# Editing a nanobody against a Nocardiopsaceae acyl carrier protein

The nanobody covered a mostly helical surface of an acyl carrier protein from Nocardiopsaceae. Exposed leucine, valine and isoleucine side chains formed a hydrophobic patch there, beside a polar spot where an asparagine and a serine led from a loop into a helix.

Target sequence: MSADDTNYQALVGGIVADALETRSVAPEDAFADLQVNSVLLLRIVAAIEDRLGTSIDIVDVLQAQTVGDLADLARSYALREEEESRG

Starting nanobody: QVQLVESGGRLVQTGGSLRLSCAASGDTSSIESMGWFRQAPGKEREFVAAIEWSDGSTYYADSVAGRFTISRDNAKNTVALQMNSLKPEDTAIYYCAAFVRDSSGKLYPYWGQGTQVTVSS

Folding the sequences together gives this model.
Amino acid sequence: MSADDTNYQALVGGIVADALETRSVAPEDAFADLQVNSVLLLRIVAAIEDRLGTSIDIVDVLQAQTVGDLADLARSYALREEEESRG
Amino acid sequence: QVQLVESGGRLVQTGGSLRLSCAASGDTSSIESMGWFRQAPGKEREFVAAIEWSDGSTYYADSVAGRFTISRDNAKNTVALQMNSLKPEDTAIYYCAAFVRDSSGKLYPYWGQGTQVTVSS
């Protein structure tokens, strides 16, 4: 059984919660409701990039409205990097 | 609608300094933050620095921290990027960005046309 699915919701949720200095966030939580301003969002993305060893295009990040959207985006970028390295 | 105009990009030597400027015009009252991104050939656009408009807080990419300083002009909707100790790796097109939040809380980017910075050995 492949263990290729990192729990991206937990990983991204943890990074967001740490940035907000709160205990946890849910995938359906919107960044606007969490009071994540644009500079804080950039910090969150940098932390995700560091954990995944990849670069995430900011244009795609700005289309993510919830924590879950960002986790899905992170998954997409991480899988793309894994595919390229297997080549 | 926000329009951004960058200036200041040019050829400089390794170890040199350069100051980029970006002026915002149009519906600037809703700008939440402004910043700089860069794109080198064959790479994705990457974050460089940002400044929060309301409180002046800043954030820098690790690759430029300590060498670059973002600032704003209090009298104008202008941000600047002071780049010191430049390296060939800093060669890129530098884009000014403004982030505007609409009434629903959605964040929209506005981009300038870019200004070329080339750092030679």
């Amino acid at each position: 059984m492949s263990a290729d699915d990192t729990n991206y919701q937990a990983l991204v949720g943890g990074i967001v919660a740490d940035a907000l200095e709160t205990r946890s966030v849910a995938p359906e939580d919107a960044f606007a409701d969490l009071q994540v301003n644009s500079v804080l969002l950039l910090r969150i993305v940098a932390a995700i990039e560091d954990r995944l060893g990849t670069s995430i295009d900011i244009v795609d990040v700005l289309q993510a409205q919830t924590v879950g959207d960002l986790a899905d985006l992170a998954r997409s970028y991480a899988l793309r990097e894994e595919e390229e390295s297997r080549g | 609608q926000v329009q951004l105009v960058e200036s200041g990009g040019r050829l400089v030597q390794t170890g040199g300094s350069l100051r980029l400027s970006c002026a915002a015009s149009g519906d600037t009252s809703s700008i939440e933050s402004m910043g700089w991104f860069r794109q080198a050939p064959g790479k994705e656009r990457e974050f460089v620095a940002a400044i929060e408009w309301s409180d002046g807080s800043t954030y820098y990419a690790d690759s430029v921290a300590g060498r670059f300083t973002i600032s704003r002009d209090n009298a104008k909707n202008t941000v600047a990027l002071q780049m010191n100790s430049l390296k060939p790796e800093d060669t890129a097109i530098y884009y000014c960005a403004a982030f505007v939040r609409d009434s629903s809380g959605k964040l929209y980017p506005y981009w300038g046309q870019g200004t070329q910075v080339t750092v030679s050995s």

All structures and effects on binding described here came from computational prediction, and none was measured in a laboratory.

Below, target residues are always marked as such, and all others belong to the binder. In the starting model, E32 and S33 of CDR1 hydrogen bonded to target S38. In CDR2, E52 lay against target N37 and V39, while Y59 covered target L42, R43 and A46. From CDR3, F99, L107 and P109 gathered around target L62, and R101 hydrogen bonded to the backbone of target V36. The framework also took part, with F37 and W111 against target I58 and F47 against target L42. Each variant was made from the running best and compared with it.

## Y59F

Y59F, in CDR2, was predicted to be helpful and became the running best. Phenylalanine covered target L42, R43 and A46 just as tyrosine had, so the contacts alone did not explain the gain. The residues differ only by a hydroxyl, which may have been costly to bury without a good hydrogen bonding partner.

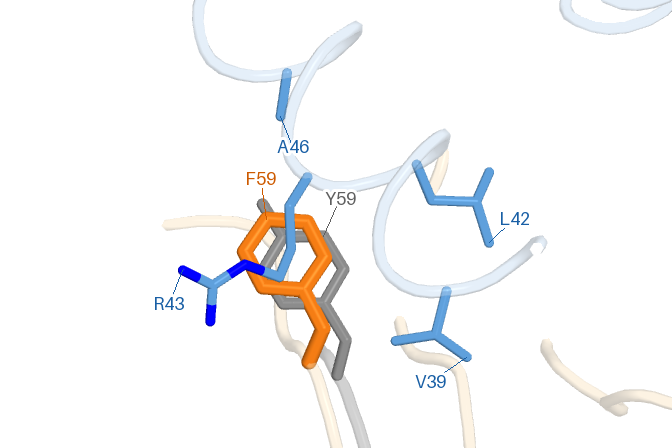
Y59F beside target V39, L42, R43 and A46, with the old side chain in gray, the new one in orange and target residues in blue. In every panel, a dashed line is a polar contact in that particular model; the text counts only contacts that most of the models share.

## E32G, I51L and R101Y

With one edit in each CDR, the combination of E32G, I51L and R101Y was predicted to be harmless but no improvement, and the running best stayed. Glycine gave up the hydrogen bond from E32 to target S38, while E52 gained one to that serine, perhaps compensating. Before and after, position 51 only grazed target V39, and position 101 only grazed target V36, N37 and S38.

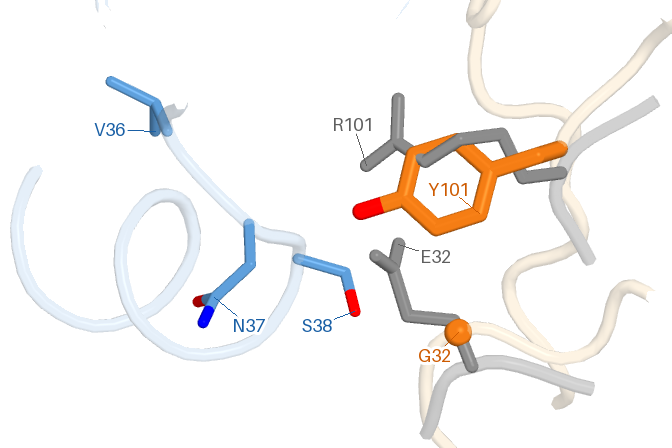
R101Y and E32G near target V36, N37 and S38.

## S54D and F59Y

The CDR2 pair S54D and F59Y was predicted to be harmful and was dropped. Position 54 had no lasting contact with the target in either form. Tyrosine kept the neighbours of phenylalanine, but E52 lost its contact with target V39. The result agreed with the earlier preference for phenylalanine, although the new aspartate may have contributed.

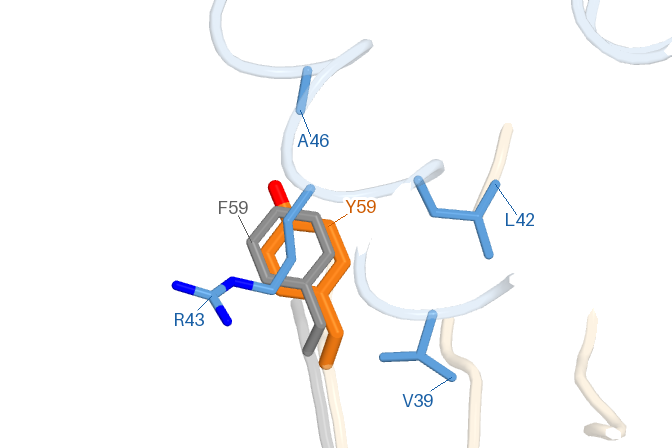
F59Y with target V39, L42, R43 and A46.

## E32N, F59Y and L107W

Together, E32N, F59Y and the CDR3 edit L107W were predicted to be very damaging. N32 let go of target N37 and S38, and Y59 no longer reached target A46. The bulkier W107 added target N37 to the contacts leucine had made, and R101 met target A32, but W111 parted from target I58. The added contacts apparently did not offset the losses.

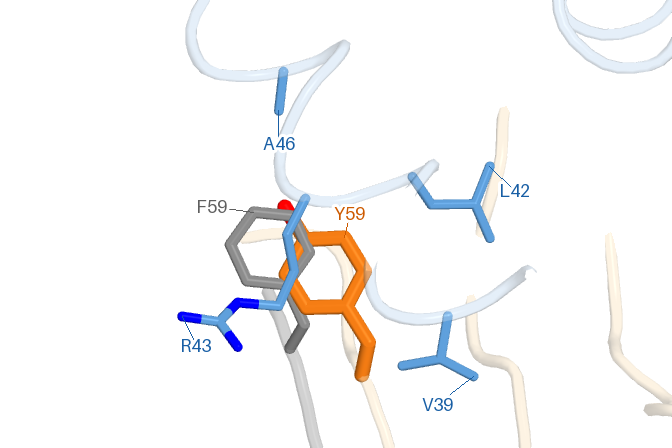
The F59Y edit of this variant, alongside target V39, L42, R43 and A46.

## E32L, S33G and L107P

A variant carrying E32L, S33G and L107P was predicted to be severely harmful. It could not be placed reliably on the target, so any explanation rested on chemistry. Both CDR1 side chains that had hydrogen bonded to target S38 were gone, and proline may have distorted CDR3 where leucine had met target S38 and L62.

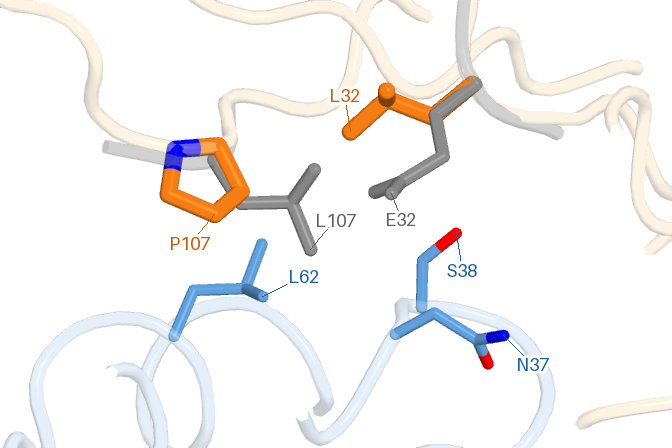
L107P and E32L near target N37, S38 and L62, with the variant laid onto the earlier design's pose.

## E32V, A50W and F59L

Combining E32V with A50W and F59L in CDR2 was predicted to be damaging. Where alanine had only brushed the target, W50 hydrogen bonded to target S38 and pressed against target L42 and L62. The binder shifted, possibly to accommodate the large ring, and F47 moved from target L42 to target I58. Positions 32 and 33 lost their hydrogen bonds to target S38, and L59 fell short of target A46.

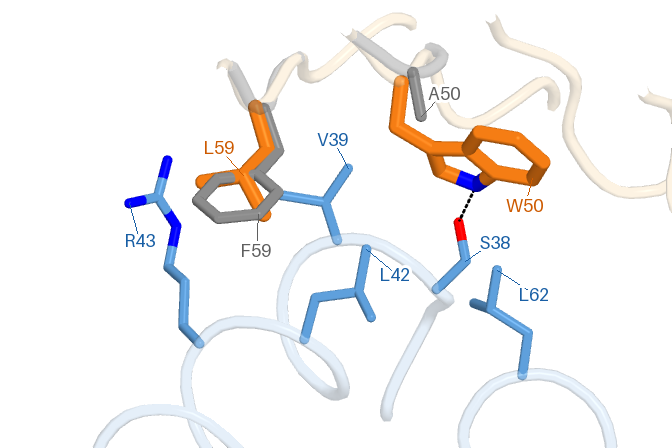
F59L and A50W with target S38, V39, L42, R43 and L62, the old binder laid onto the new pose.

## E32D, T58V and P109L

E32D in CDR1, T58V in CDR2 and P109L in CDR3 were jointly predicted to be advantageous, and all joined F59 in the running best. D32 hydrogen bonded to target S38 as glutamate had, and also to its backbone. A short carboxylate suits the start of a helix, where backbone NH groups lack partners. V58 made a backbone hydrogen bond to target R43, whereas threonine had made no stable contact. L109 kept proline's contact with target L62. The gain could not be assigned to any one edit.

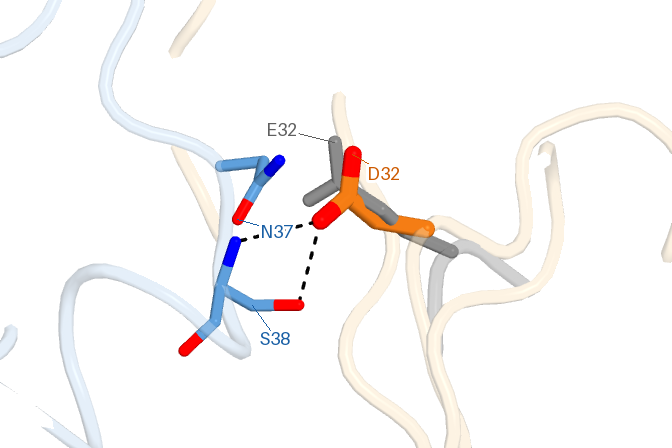
E32D beside target N37 and S38.

## S57V, F59Y and F99M

The set of S57V and F59Y in CDR2 with F99M in CDR3 was predicted to be highly damaging. F99 had spanned target S38, L42, I58 and L62, whereas methionine, in a shifted pose, met target L41, L42 and I58. Y59 moved over to target N37 and V39, and position 57 lost its faint contact. The hydrogen bonds from D32 to target S38 and from V58 to target R43 were lost, suggesting a broadly disturbed fit.

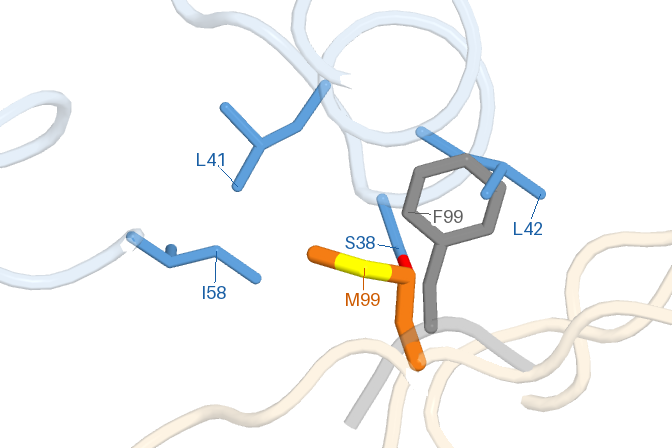
F99M among target S38, L41, L42 and I58, with the old binder superimposed on the new pose.

## V58L and F59D

The neighbouring edits V58L and F59D were predicted to be very harmful. L58 preserved the backbone hydrogen bond to target R43. D59 formed a salt bridge with that arginine but gave up the ring's coverage of target L42, R43 and A46. An ion pair probably could not repay both the lost hydrophobic contact and the cost of stripping water from a carboxylate.

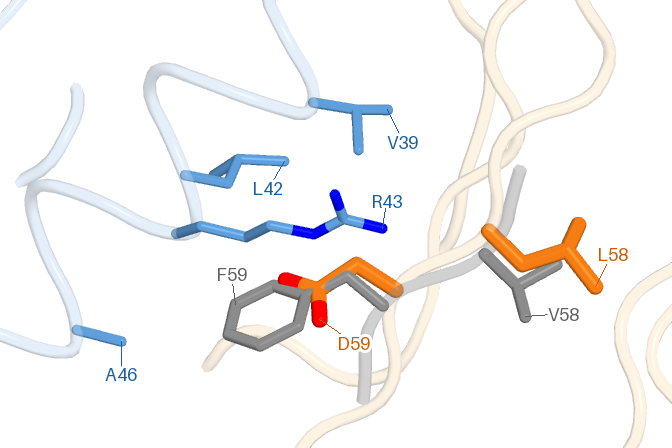
F59D and V58L facing target V39, L42, R43 and A46.

## R101L and G105M

Within CDR3, R101L and G105M were predicted to be helpful, and both were carried forward. Leucine surrendered arginine's hydrogen bond to the backbone of target V36 and only skimmed target N37. Methionine settled against target A32 and Q35, where glycine had offered almost nothing. E52 now hydrogen bonded to target N37, while framework E44 came near the like charge of target D57. The added methionine surface was a plausible source of the gain, but neither edit was tried alone.

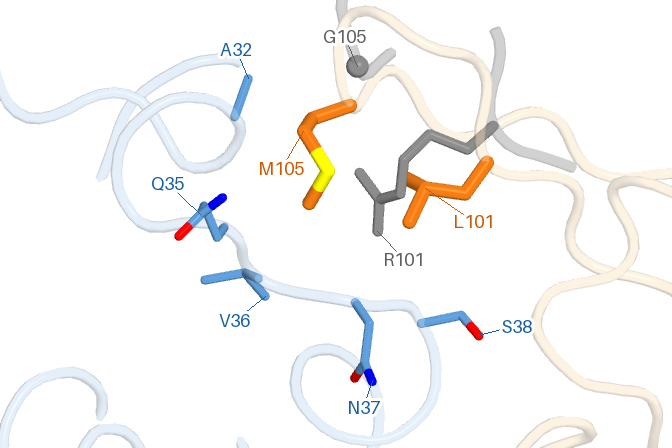
G105M and R101L with target A32, Q35, V36, N37 and S38.

## L109W

On its own, L109W was predicted to be severely damaging. Leucine had rested against target I58 and L62, and with tryptophan no dependable binding arrangement emerged. The indole was probably too large for the space beside those side chains.

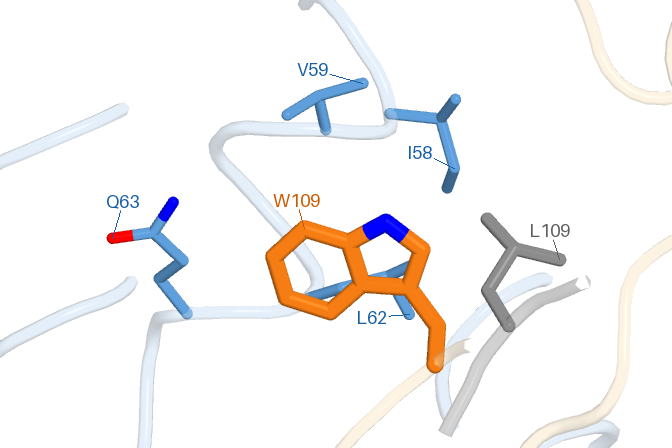
L109W near target I58, V59, L62 and Q63.

## S33D and L109G

Pairing S33D with L109G was predicted to be strongly harmful. D33 still hydrogen bonded to target S38 and also met target V39, but G109 lost target I58 and scarcely reached target L62. Hydrogen bonds from D32 to the backbone of target S38, E52 to target N37 and V58 to target R43 disappeared. Adjacent carboxylates in CDR1, a looser CDR3, or both could have been responsible.

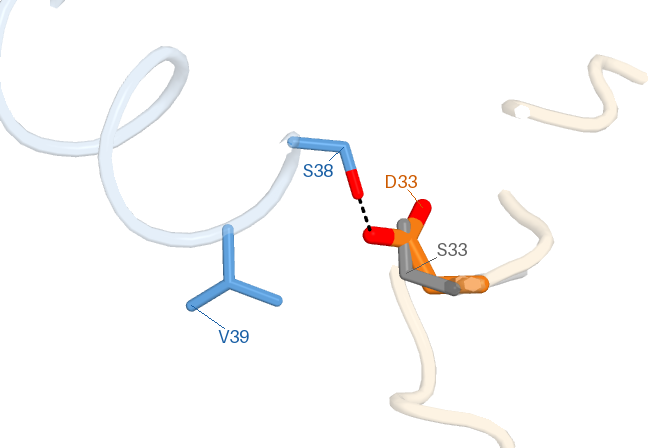
S33D beside target S38 and V39.

## F59H, L107I and L109A

F59H, L107I and L109A were predicted to be tolerated as a group, leaving the running best unchanged. Histidine traded phenylalanine's contacts for target V39, and A109 kept only a trace of contact with target L62. E52 and V58 lost their hydrogen bonds to the target. I107, however, retained target S38 and L62 and added target N37 and L41, which may have balanced the losses.

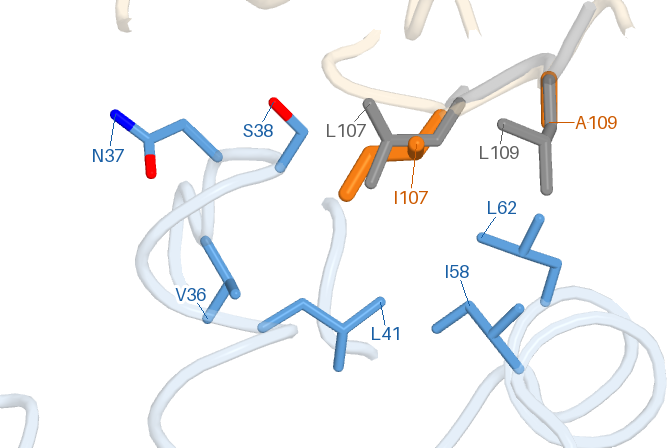
L107I and L109A with target V36, N37, S38, L41, I58 and L62.

## F59L and L109V

The variant with F59L and L109V was predicted to be harmless, about level with the running best, and was not adopted. Both smaller side chains kept part of their hydrophobic role, L59 against target L42 and R43, and V109 against target L62. V58 lost its hydrogen bond and F99 left target L62, while L107 gained target L41 and W111 gained target V59. The patch seemed able to absorb modest repacking.

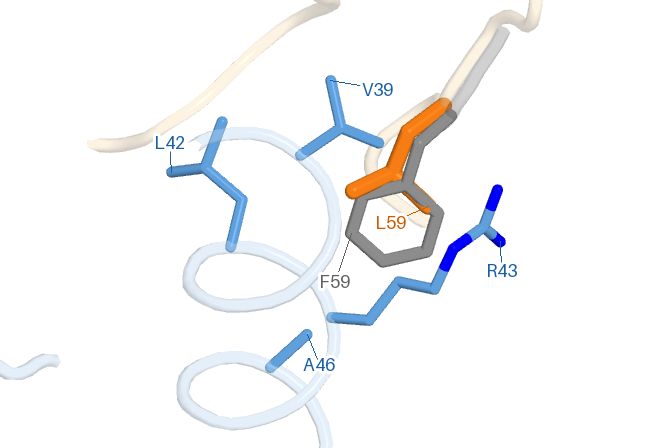
F59L beside target V39, L42, R43 and A46.

## L107N

The single edit L107N was predicted to be very damaging. Leucine had fitted against target S38 and L62, whereas asparagine made only glancing contact with them and with target V36. Even the easing of the like-charge approach between E44 and target D57 did not compensate. As the two side chains are similar in size, hydrophobic character was the likely requirement.

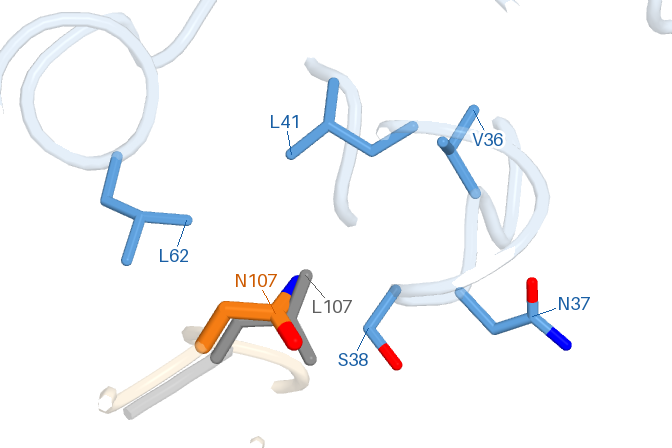
L107N among target V36, N37, S38, L41 and L62.

## M105Q, L107F and L109R

Changing CDR3 through M105Q, L107F and L109R was predicted to be highly harmful. The modelled complex was too uncertain to supply new contacts. The edits would have put a polar amide by target A32 and Q35, a rigid ring by target S38 and L62, and a charge by target I58 and L62. Any of these could have disrupted the fit.

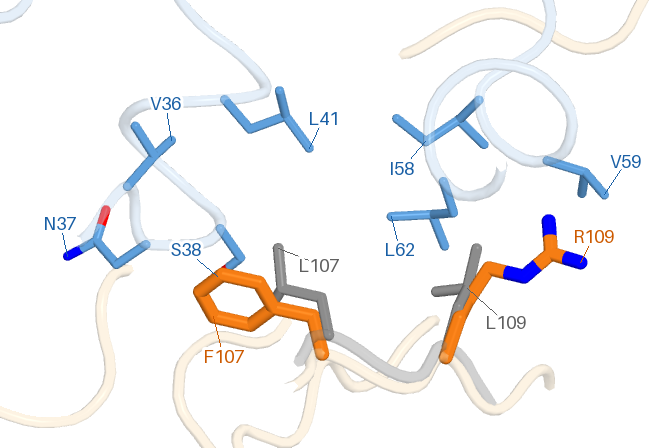
L107F and L109R near target S38, L41, I58 and L62, with the variant overlaid on the earlier design's pose.

## F99Q

F99Q alone was predicted to be severely damaging. Phenylalanine had bridged target S38, L42, I58 and L62, and the glutamine variant found no trustworthy placement. A flexible polar side chain was presumably a poor substitute for a ring in the middle of the hydrophobic patch.

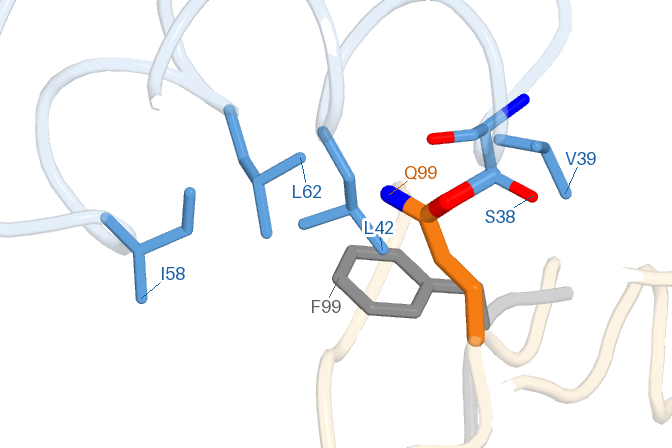
F99Q with target S38, V39, L42, I58 and L62.

## I51P and L107Y

I51P together with L107Y was predicted to be very harmful, and the binder's position on the target was left unresolved. I51 had hardly contacted target V39, so proline may have acted on the nanobody's own fold by removing a backbone NH. Tyrosine brought extra bulk and a hydroxyl to leucine's site by target S38 and L62. Their effects could not be separated.

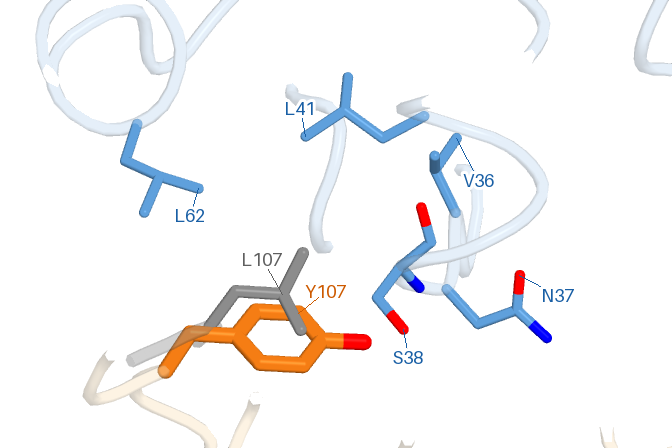
L107Y near target V36, N37, S38, L41 and L62, with the variant laid onto the earlier design's pose.

## E32D, T58V, Y59F, R101L, G105M and P109L combined

The best design overall carried these six edits. It was predicted to be far better than the starting nanobody, and its interface was modelled with confidence.

Final sequence: QVQLVESGGRLVQTGGSLRLSCAASGDTSSIDSMGWFRQAPGKEREFVAAIEWSDGSVFYADSVAGRFTISRDNAKNTVALQMNSLKPEDTAIYYCAAFVLDSSMKLYLYWGQGTQVTVSS

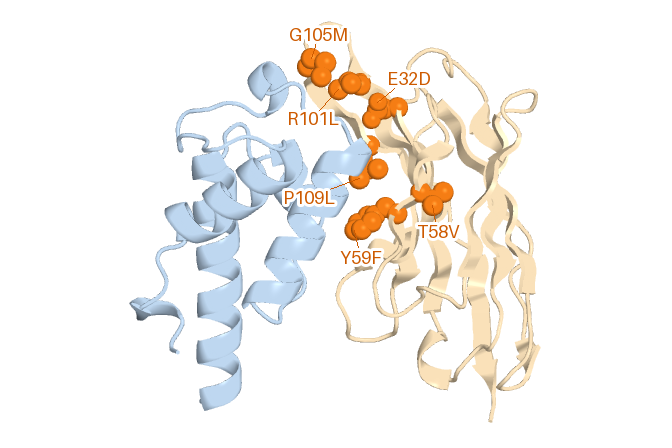
The whole final complex, with the target in pale blue, the binder in pale orange and side chains that differ from the start as orange spheres.

## What the predictions favored for this target

Above all, the predictions favored hydrophobic coverage of target L42, I58 and L62, supplied by F99, L107 and L109 with framework F37, F47 and W111. Single edits gave the clearest warnings, against a polar amide at 99 or 107 and against tryptophan at 109. In combinations, isoleucine at 107 and valine or alanine at 109 were tolerated, whereas every variant with an aromatic residue or proline at 107 fared far worse.

At position 59, facing target L42, R43 and A46, phenylalanine was preferred to tyrosine. Leucine and histidine each appeared in a tolerated variant, while the aspartate variant did far worse despite its salt bridge.

Around target N37 and S38, the favored design offered hydrogen bonding side chains at D32, S33 and E52. It also used the backbone of V58 to reach target R43, and the long nonpolar M105 to cover target A32 and Q35, although D32, V58 and M105 were supported only by grouped edits. Overall, the predictions favored a well-sized nonpolar centre bordered by hydrogen bonds, and disfavored adding bulk or charge at the expense of that fit.